# Substitutions in a nanobody modelled against a Streptomyces anti-sigma factor antagonist

Target, an anti-sigma factor antagonist from Streptomyces (possibly one domain of the protein): MLEDHAEFGLRAEVRQERLVVAFWGELDILADEVLAAPLTRLARENHRDLVLDLRAVSFLDCGGLTLLCRARDGAQQRQVGVVLVVDNPFFRKILRLAGLADTFEITGDLESALTAGAEGSPV

Starting binder, a nanobody: QVKLEESGGGSVQAGGSLRLSCAASGHISGIYTMGWFRQVPGKEREGVARIIVGDGFTWYADSVRDRFTISQDNAKNTVYLQMNSLKLEDTAIYYCTLVNYGTDSGPFGFKVWGQGTQVTVSS

In silico complex, binder last:
Amino acid sequence: MLEDHAEFGLRAEVRQERLVVAFWGELDILADEVLAAPLTRLARENHRDLVLDLRAVSFLDCGGLTLLCRARDGAQQRQVGVVLVVDNPFFRKILRLAGLADTFEITGDLESALTAGAEGSPV
Amino acid sequence: QVKLEESGGGSVQAGGSLRLSCAASGHISGIYTMGWFRQVPGKEREGVARIIVGDGFTWYADSVRDRFTISQDNAKNTVYLQMNSLKLEDTAIYYCTLVNYGTDSGPFGFKVWGQGTQVTVSS
């Protein structure tokens, strides 16, 4: 699935038995407004562990954090794992300070995410 | 209501230096960042430098790393961008931004943009 907008978007594909959702562009309040519905549909139909890939994201504000939380909540309702791929140290610091870092498994590269979370839901 | 007062900017020859400043007024609680984006007319805007206010963690675009330094004066609620070794490609309108990530009022914060200041680098 591809959701493409001038300032942001997402692409979803199955890789190594995981649903990879790769975001790009500026994830802000408008991105949340536009991408929430397609992301919710993907999560509702998904039985695989989820990977949220932020490596192509150029900007992240509170709207973008909300969008990530929507995906996480969907994964929890389906009892599948969720891994966040973040290689930007600034975004990692924001996630930590906002109290969200412990609510995701976070890796720095996609390969690590494709091997992470295989057993499901640690507490 | 948060407002941003920008100052600095102007014209300089290549290799020169300029210092931008941005003062925030109004009540700000929770986690927030301040920094600059820049835009060349006809092109998409790009992030330049950002700082997590109070915490002090910084981010720089690769194109300005080692030439630009962002800093804060917490007593004045002001951030500064010291721009050294300026190049022709640094010519742009520079916009101060403040991004609040929210903490007390729910999952949403807010974002404020300054009016912008022209920086012109000539040979």

Residues are numbered sequentially along each chain, not by an antibody scheme. Nothing was measured in the laboratory; every structure and every effect on binding was computed.

The site combined hydrophobic and acidic surfaces. In the starting model, the binder's CDR1 and CDR2 lay against a target helix bearing F90, K93, I94 and L97. CDR3 covered the target's F59–D61 loop and the nearby L65, while binder residues R45 and K111 paired with the target's acidic E26, D28 and D61. Each mutant was built from and compared with the working design, the best one up to that point.

1. The predicted effect of I31V and F108S on affinity was beneficial. In CDR1, the shorter valine rested on the target's L97 just as isoleucine had. Position 108, in CDR3, made no lasting contact with the target as either residue. Serine may have been a better fit than a large hydrophobic ring with no partner on the target, but the contacts did not account for the gain. Both substitutions entered the working design.

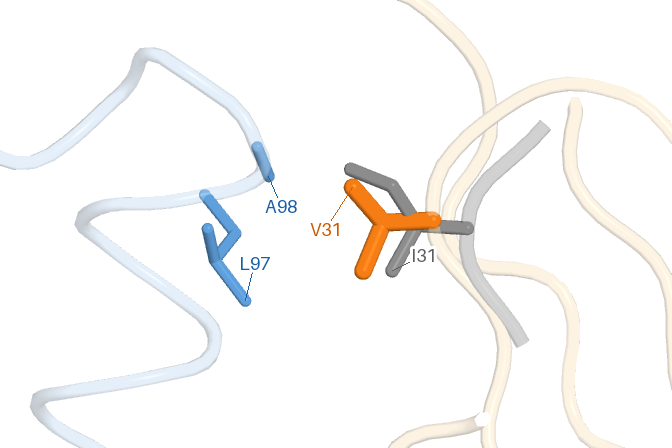
I31V beside target L97 and A98, with the old side chain in gray, the new one in orange and the target's residues in blue. Throughout, dashed lines are the polar contacts of just the one model drawn; the text follows the consensus of the predictions, so the two can differ.

2. Under V99T and Y101E, predicted affinity fell sharply, and no reliable complex was obtained. In CDR3, V99 had lain against the target's F59 and D61. Y101 had hydrogen-bonded to the backbone of target L60 and packed against L60, D61, L65 and I94. Glutamate would replace that ring with a negative charge among hydrophobic residues and near D61, a plausible cause of the loss, although the more polar threonine may have contributed. Neither substitution was kept.

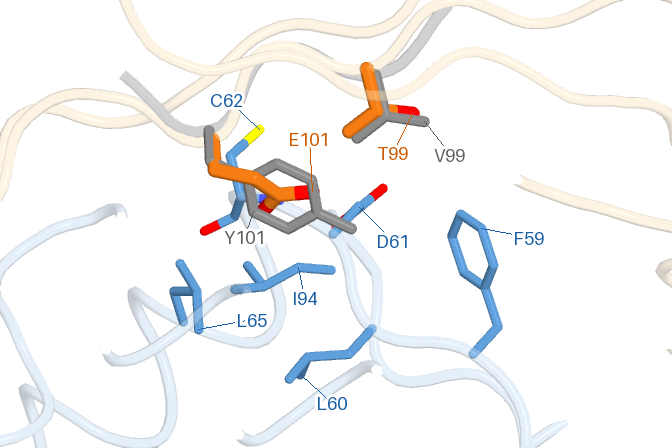
Y101E and V99T overlaid on the working design's pose, with target F59, L60, D61, C62, L65 and I94.

3. Carrying V31I and Y101S, the binder was predicted to bind far more weakly than the working design. It could not be placed on the target with any certainty. Because V31I merely restored the starting residue beside target L97, Y101S was the likelier cause. Serine has a hydroxyl group but is too short to span the surface that tyrosine had covered. The mutant was discarded.

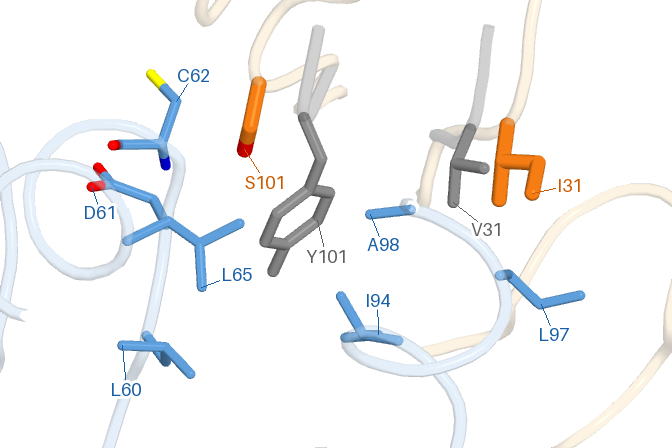
Y101S and V31I overlaid on the working design's pose, with target L60, D61, C62, L65, I94, L97 and A98.

4. For F57L and P107M, the computed effect on affinity was favorable. Leucine at CDR2 position 57 kept the contacts with target F90 and K93 and gave up the one with P89. In CDR3, P107 had grazed target C62 and T66, whereas methionine found no consistent partner. Elsewhere, the binder's R45 gained salt bridges to target D4 and D28, and its D55 packed against K93. The benefit may have come from these indirect adjustments and could not be assigned to either substitution. Both were carried forward.

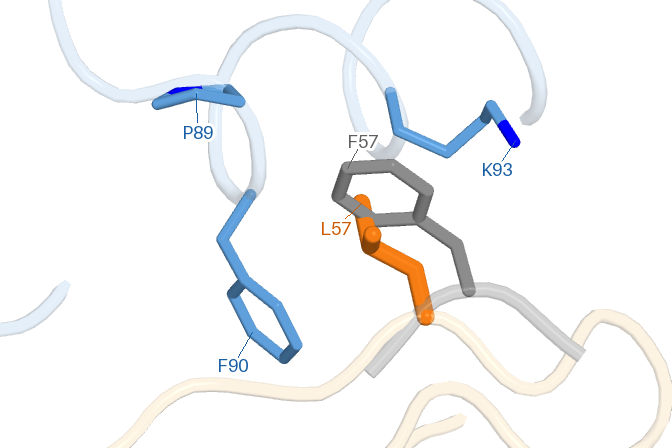
F57L with target P89, F90 and K93.

5. With D55L and G109L, modelled affinity dropped steeply, and the binder had no dependable position on the target. D55, in CDR2, had formed a salt bridge with target K93 and packed against K93 and L97. Leucine could offer packing but no charge. G109, in CDR3, had only brushed target C62, and a bulky replacement might have crowded that spot or restricted the loop. The working design was retained.

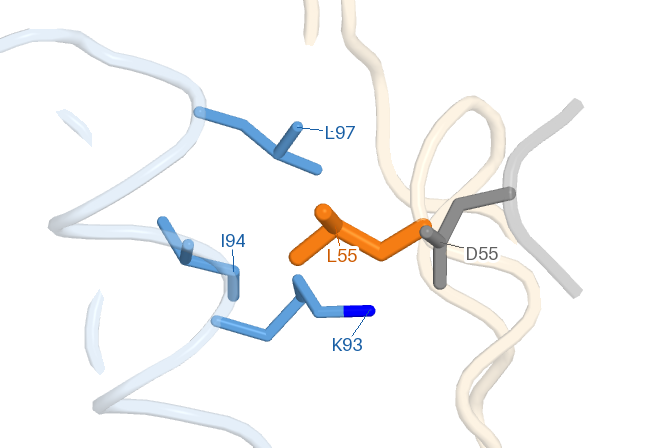
D55L overlaid on the working design's pose, with target K93, I94 and L97.

6. The mutant bearing L57N and Y101L was greatly impaired in predicted binding. The polar N57 scarcely reached target F90 and K93, against which leucine had packed. L101 kept only the contact with I94, losing the backbone hydrogen bond and the packing against L60, D61 and L65. Hydrophobic character alone therefore seemed insufficient at 101, though the loss at 57 confounded the comparison. The binder's T33 also left target F90. Neither substitution was adopted.

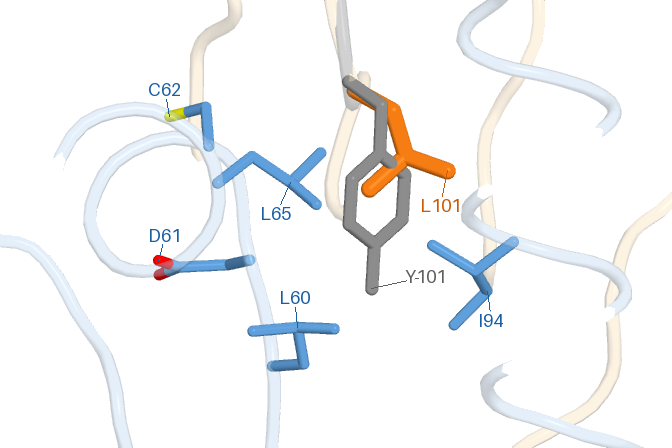
Y101L with target L60, D61, C62, L65 and I94.

7. The expected effect of R50K and D55E on affinity was strongly detrimental. Both CDR2 substitutions conserved charge, and E55 reproduced the contacts of aspartate. R50, however, had packed against both target F59 and F90, while lysine kept F59, left F90 and formed a salt bridge with D28. The binder shifted, and its R45 lost the bridges to target D4 and D28. Arginine's flat guanidinium group may suit the two aromatic rings better than lysine's amine does. The mutant was rejected.

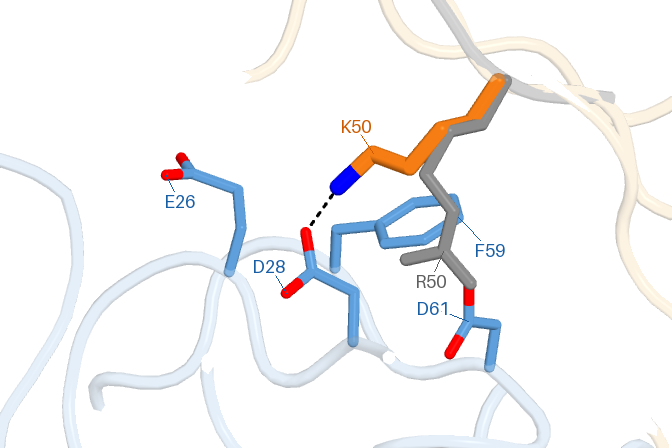
R50K with target E26, D28, F59 and D61, the earlier binder being overlaid on the new pose.

8. Under D55Y and L57Y, predicted affinity went down greatly, and the model gave no trustworthy arrangement of the complex. Tyrosine at 55 removed the charge that had paired with target K93. Two large rings so close together in CDR2 may also have been hard to accommodate against F90, K93 and L97. D55 and L57 stayed in the working design.

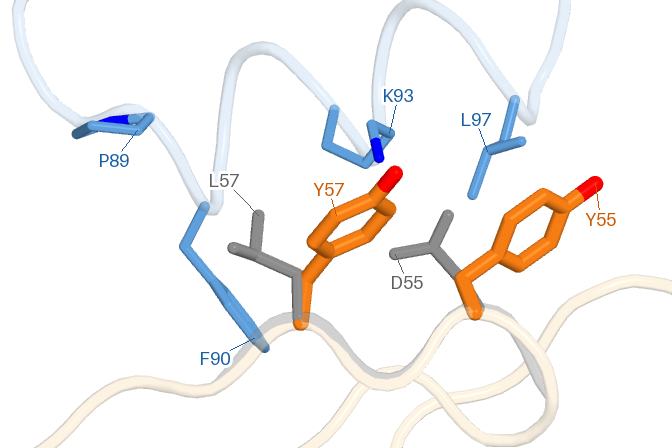
L57Y and D55Y overlaid on the working design's pose, with target P89, F90, K93 and L97.

9. Carrying I52Y and K111Y, the binder was much poorer in computed binding. In CDR2, I52 had sat against F90, K93, I94 and L97 of the target helix. Tyrosine kept F90 and I94 but reached toward F59 and hydrogen-bonded to the L60 backbone. In CDR3, Y111 exchanged lysine's salt bridge with target D61 for hydrogen bonds to D61 and the I29 backbone, and packed against I29, D61 and C62. The binder moved, and its R45 lost the bridges to D4 and E26. The new contacts apparently did not repay the lost charge pairs and altered fit, and both substitutions were dropped.

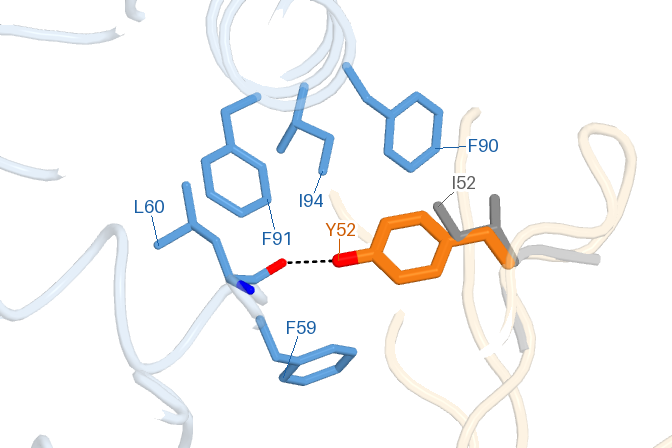
I52Y with target F59, L60, F90, F91 and I94, the earlier binder being overlaid on the new pose.

10. The predicted effect of D55W and G109N on affinity was severely adverse. No credible binding geometry emerged. Like leucine and tyrosine before it, tryptophan at 55 could not pair with the positive charge of target K93. Asparagine also put a side chain where glycine had allowed a close approach to C62, so either substitution could have been responsible. The working design was unchanged.

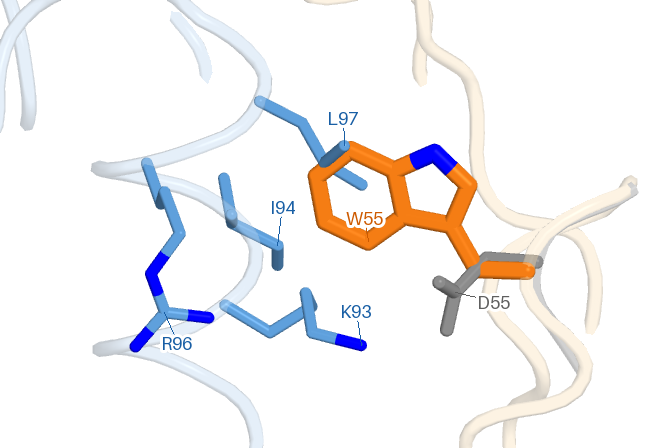
D55W overlaid on the working design's pose, with target K93, I94, R96 and L97.

11. With L57F and G109N, modelled affinity declined by a large margin. F57 regained the contact with target P89, and N109 packed against C62. However, the binder lost the R45 bridge to target D28 and the packing of D55 on K93, both of which had appeared in mutant 4. Phenylalanine at 57 had been tolerated in earlier designs, which cast suspicion on G109N, although the reversion may have shared the cost. Neither was kept.

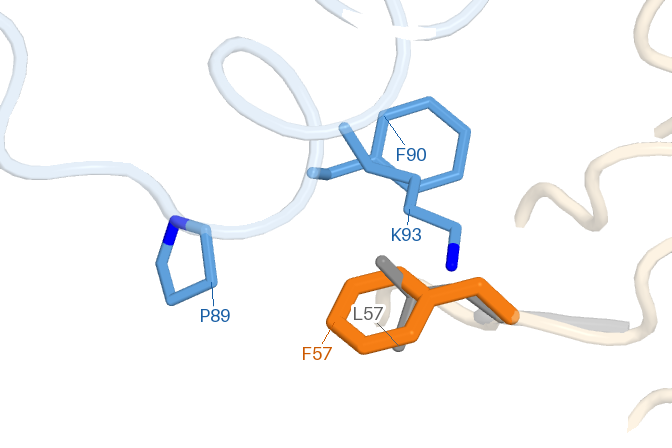
L57F with target P89, F90 and K93.

12. The mutant with G109Y and F110Y was heavily impaired in predicted binding. Y109 hydrogen-bonded to target D61 and packed against D61 and C62, while Y110 lost the faint contact that phenylalanine had made with C62. These contacts did not explain the decline. Every replacement of G109 had accompanied a large loss, suggesting that CDR3 needed glycine's small size or backbone freedom, but none was tested alone. The mutant was set aside.

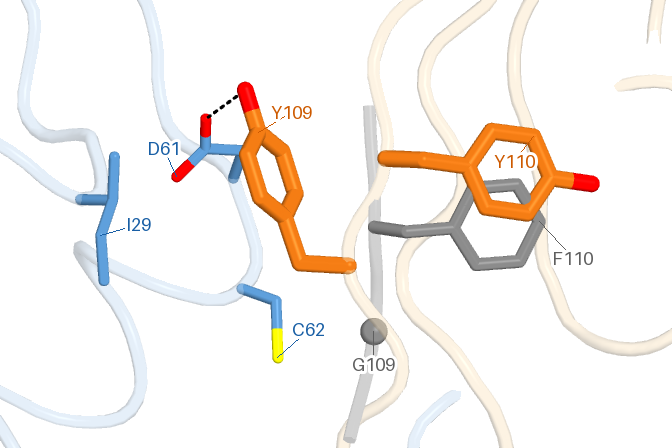
G109Y and F110Y with target I29, D61 and C62.

13. For V31G and T33S, the computed effect on affinity was beneficial. Both substitutions reduced the size of CDR1 residues: G31 only skimmed target L97, and S33 gave up threonine's contact with F90. The binder settled into a different position, in which its L57 reached target P89 and its W59 packed against S58 and F91. Its I52 left I94 and L97, and R45 lost the bridge to D4. Less bulk in CDR1 may have allowed CDR2 to seat more favorably around F90. Both substitutions joined the working design.

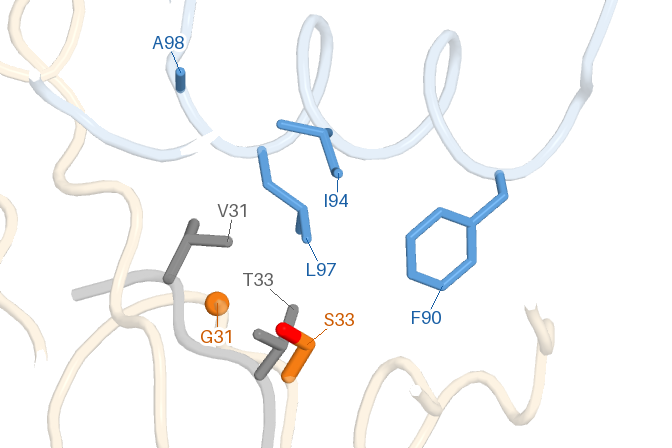
V31G and T33S with target F90, I94, L97 and A98.

14. Under R50M and Y101L, expected affinity fell markedly, and the binder's placement became uncertain. In the repositioned working design, Y101 lay against target I94, L97 and A98, a patch that the shorter leucine might cover less well. Methionine at 50 kept a long side chain for target F59 and F90 but lacked arginine's charge and flat end group. Earlier substitutions at both positions had also accompanied large losses, and the two effects could not be separated. R50 and Y101 were retained.

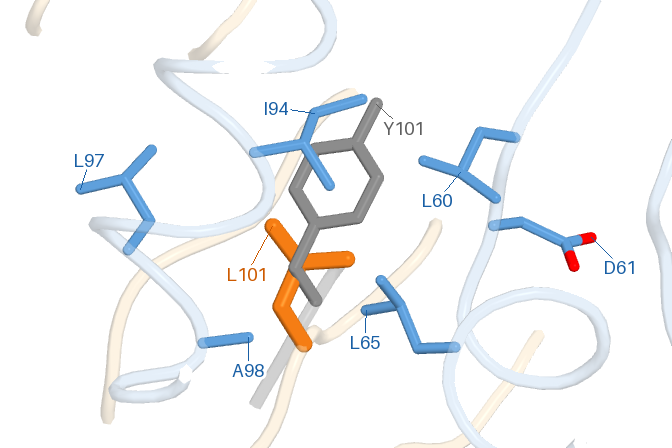
Y101L with target L60, D61, L65, I94, L97 and A98.

15. Carrying G31T and G102S, the binder was weaker in predicted binding than the working design. T31 restored packing against target L97, and the binder's I52 also returned to that residue. In CDR3, S102 lost glycine's light contact with L97 and A98. More packing on L97 was thus no guarantee of improvement; the added side chains may have disturbed the new seating or the shape of CDR3. Both glycines were kept.

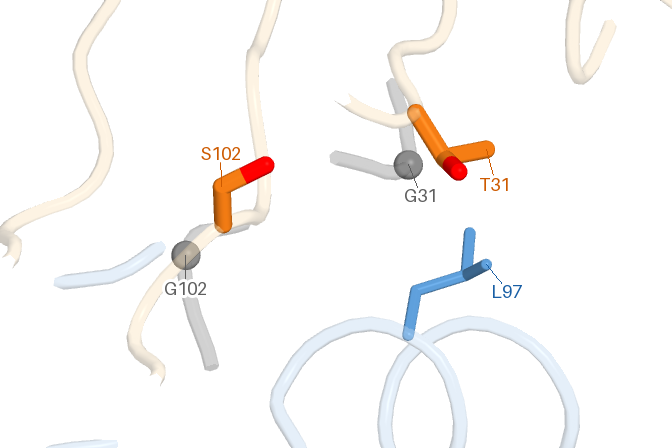
G31T and G102S with target L97.

16. The predicted effect of L57E and K111R on affinity was detrimental. E57 kept the contacts with target P89, F90 and K93 and added a salt bridge to K93. R111 preserved the bridge to D61 and also packed against F59, but the binder's R45 lost its bridge to D28. That loss, or the cost of placing a carboxylate against P89 and F90 when D55 already paired with K93, may have outweighed the additions. The mutant was not adopted.

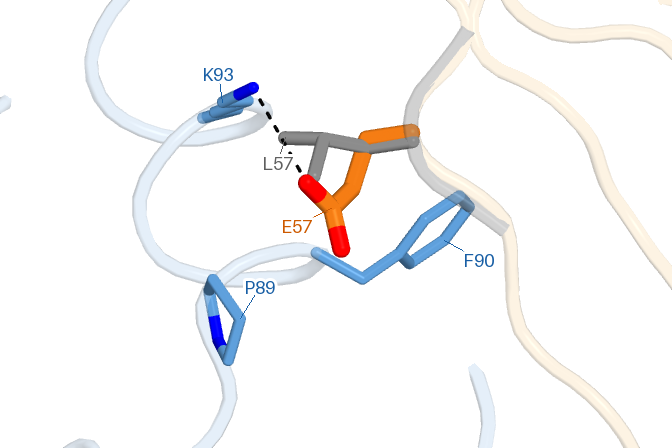
L57E with target P89, F90 and K93.

The best design overall was mutant 13, which differed from the starting binder by I31G, T33S, F57L, P107M and F108S. Its predicted binding was far better than at the start, and its interface was modelled with confidence.

Final binder: QVKLEESGGGSVQAGGSLRLSCAASGHISGGYSMGWFRQVPGKEREGVARIIVGDGLTWYADSVRDRFTISQDNAKNTVYLQMNSLKLEDTAIYYCTLVNYGTDSGMSGFKVWGQGTQVTVSS

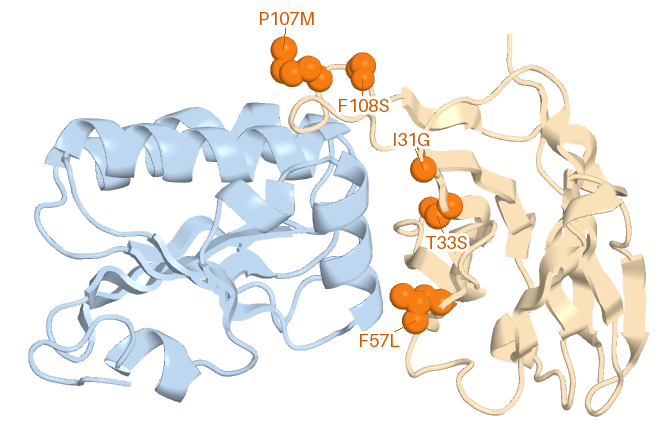
The final complex, with the target in pale blue, the binder in pale orange and the side chains that differ from the start as orange spheres.

The predictions favored a binder that covered the target's hydrophobic patches while pairing with the charges around them. In the final model, target F90 was surrounded by the binder's R50, I52, L57 and W59, and target F59 was met by F37, R50 and V99. The preferred side chains were arginine at 50, medium-sized aliphatic residues at 52 and 57, and tyrosine at 101 against target I94, L97 and A98. The binder's S105 added a backbone hydrogen bond to A98 and packing against L100. Charge pairing called for an acid at 55 opposite target K93, and for basic residues at 45 opposite E26 and D28 and at 111 opposite D61.

The predictions also favored small residues at binder positions 31 and 33 and glycine at 102 and 109. They disfavored replacing Y101 or R50, removing the charge at 55, placing polar residues at 57, and introducing tyrosine at 52 and 111, even where new contacts formed. Because every mutant carried two substitutions, these preferences for individual positions remain inferences.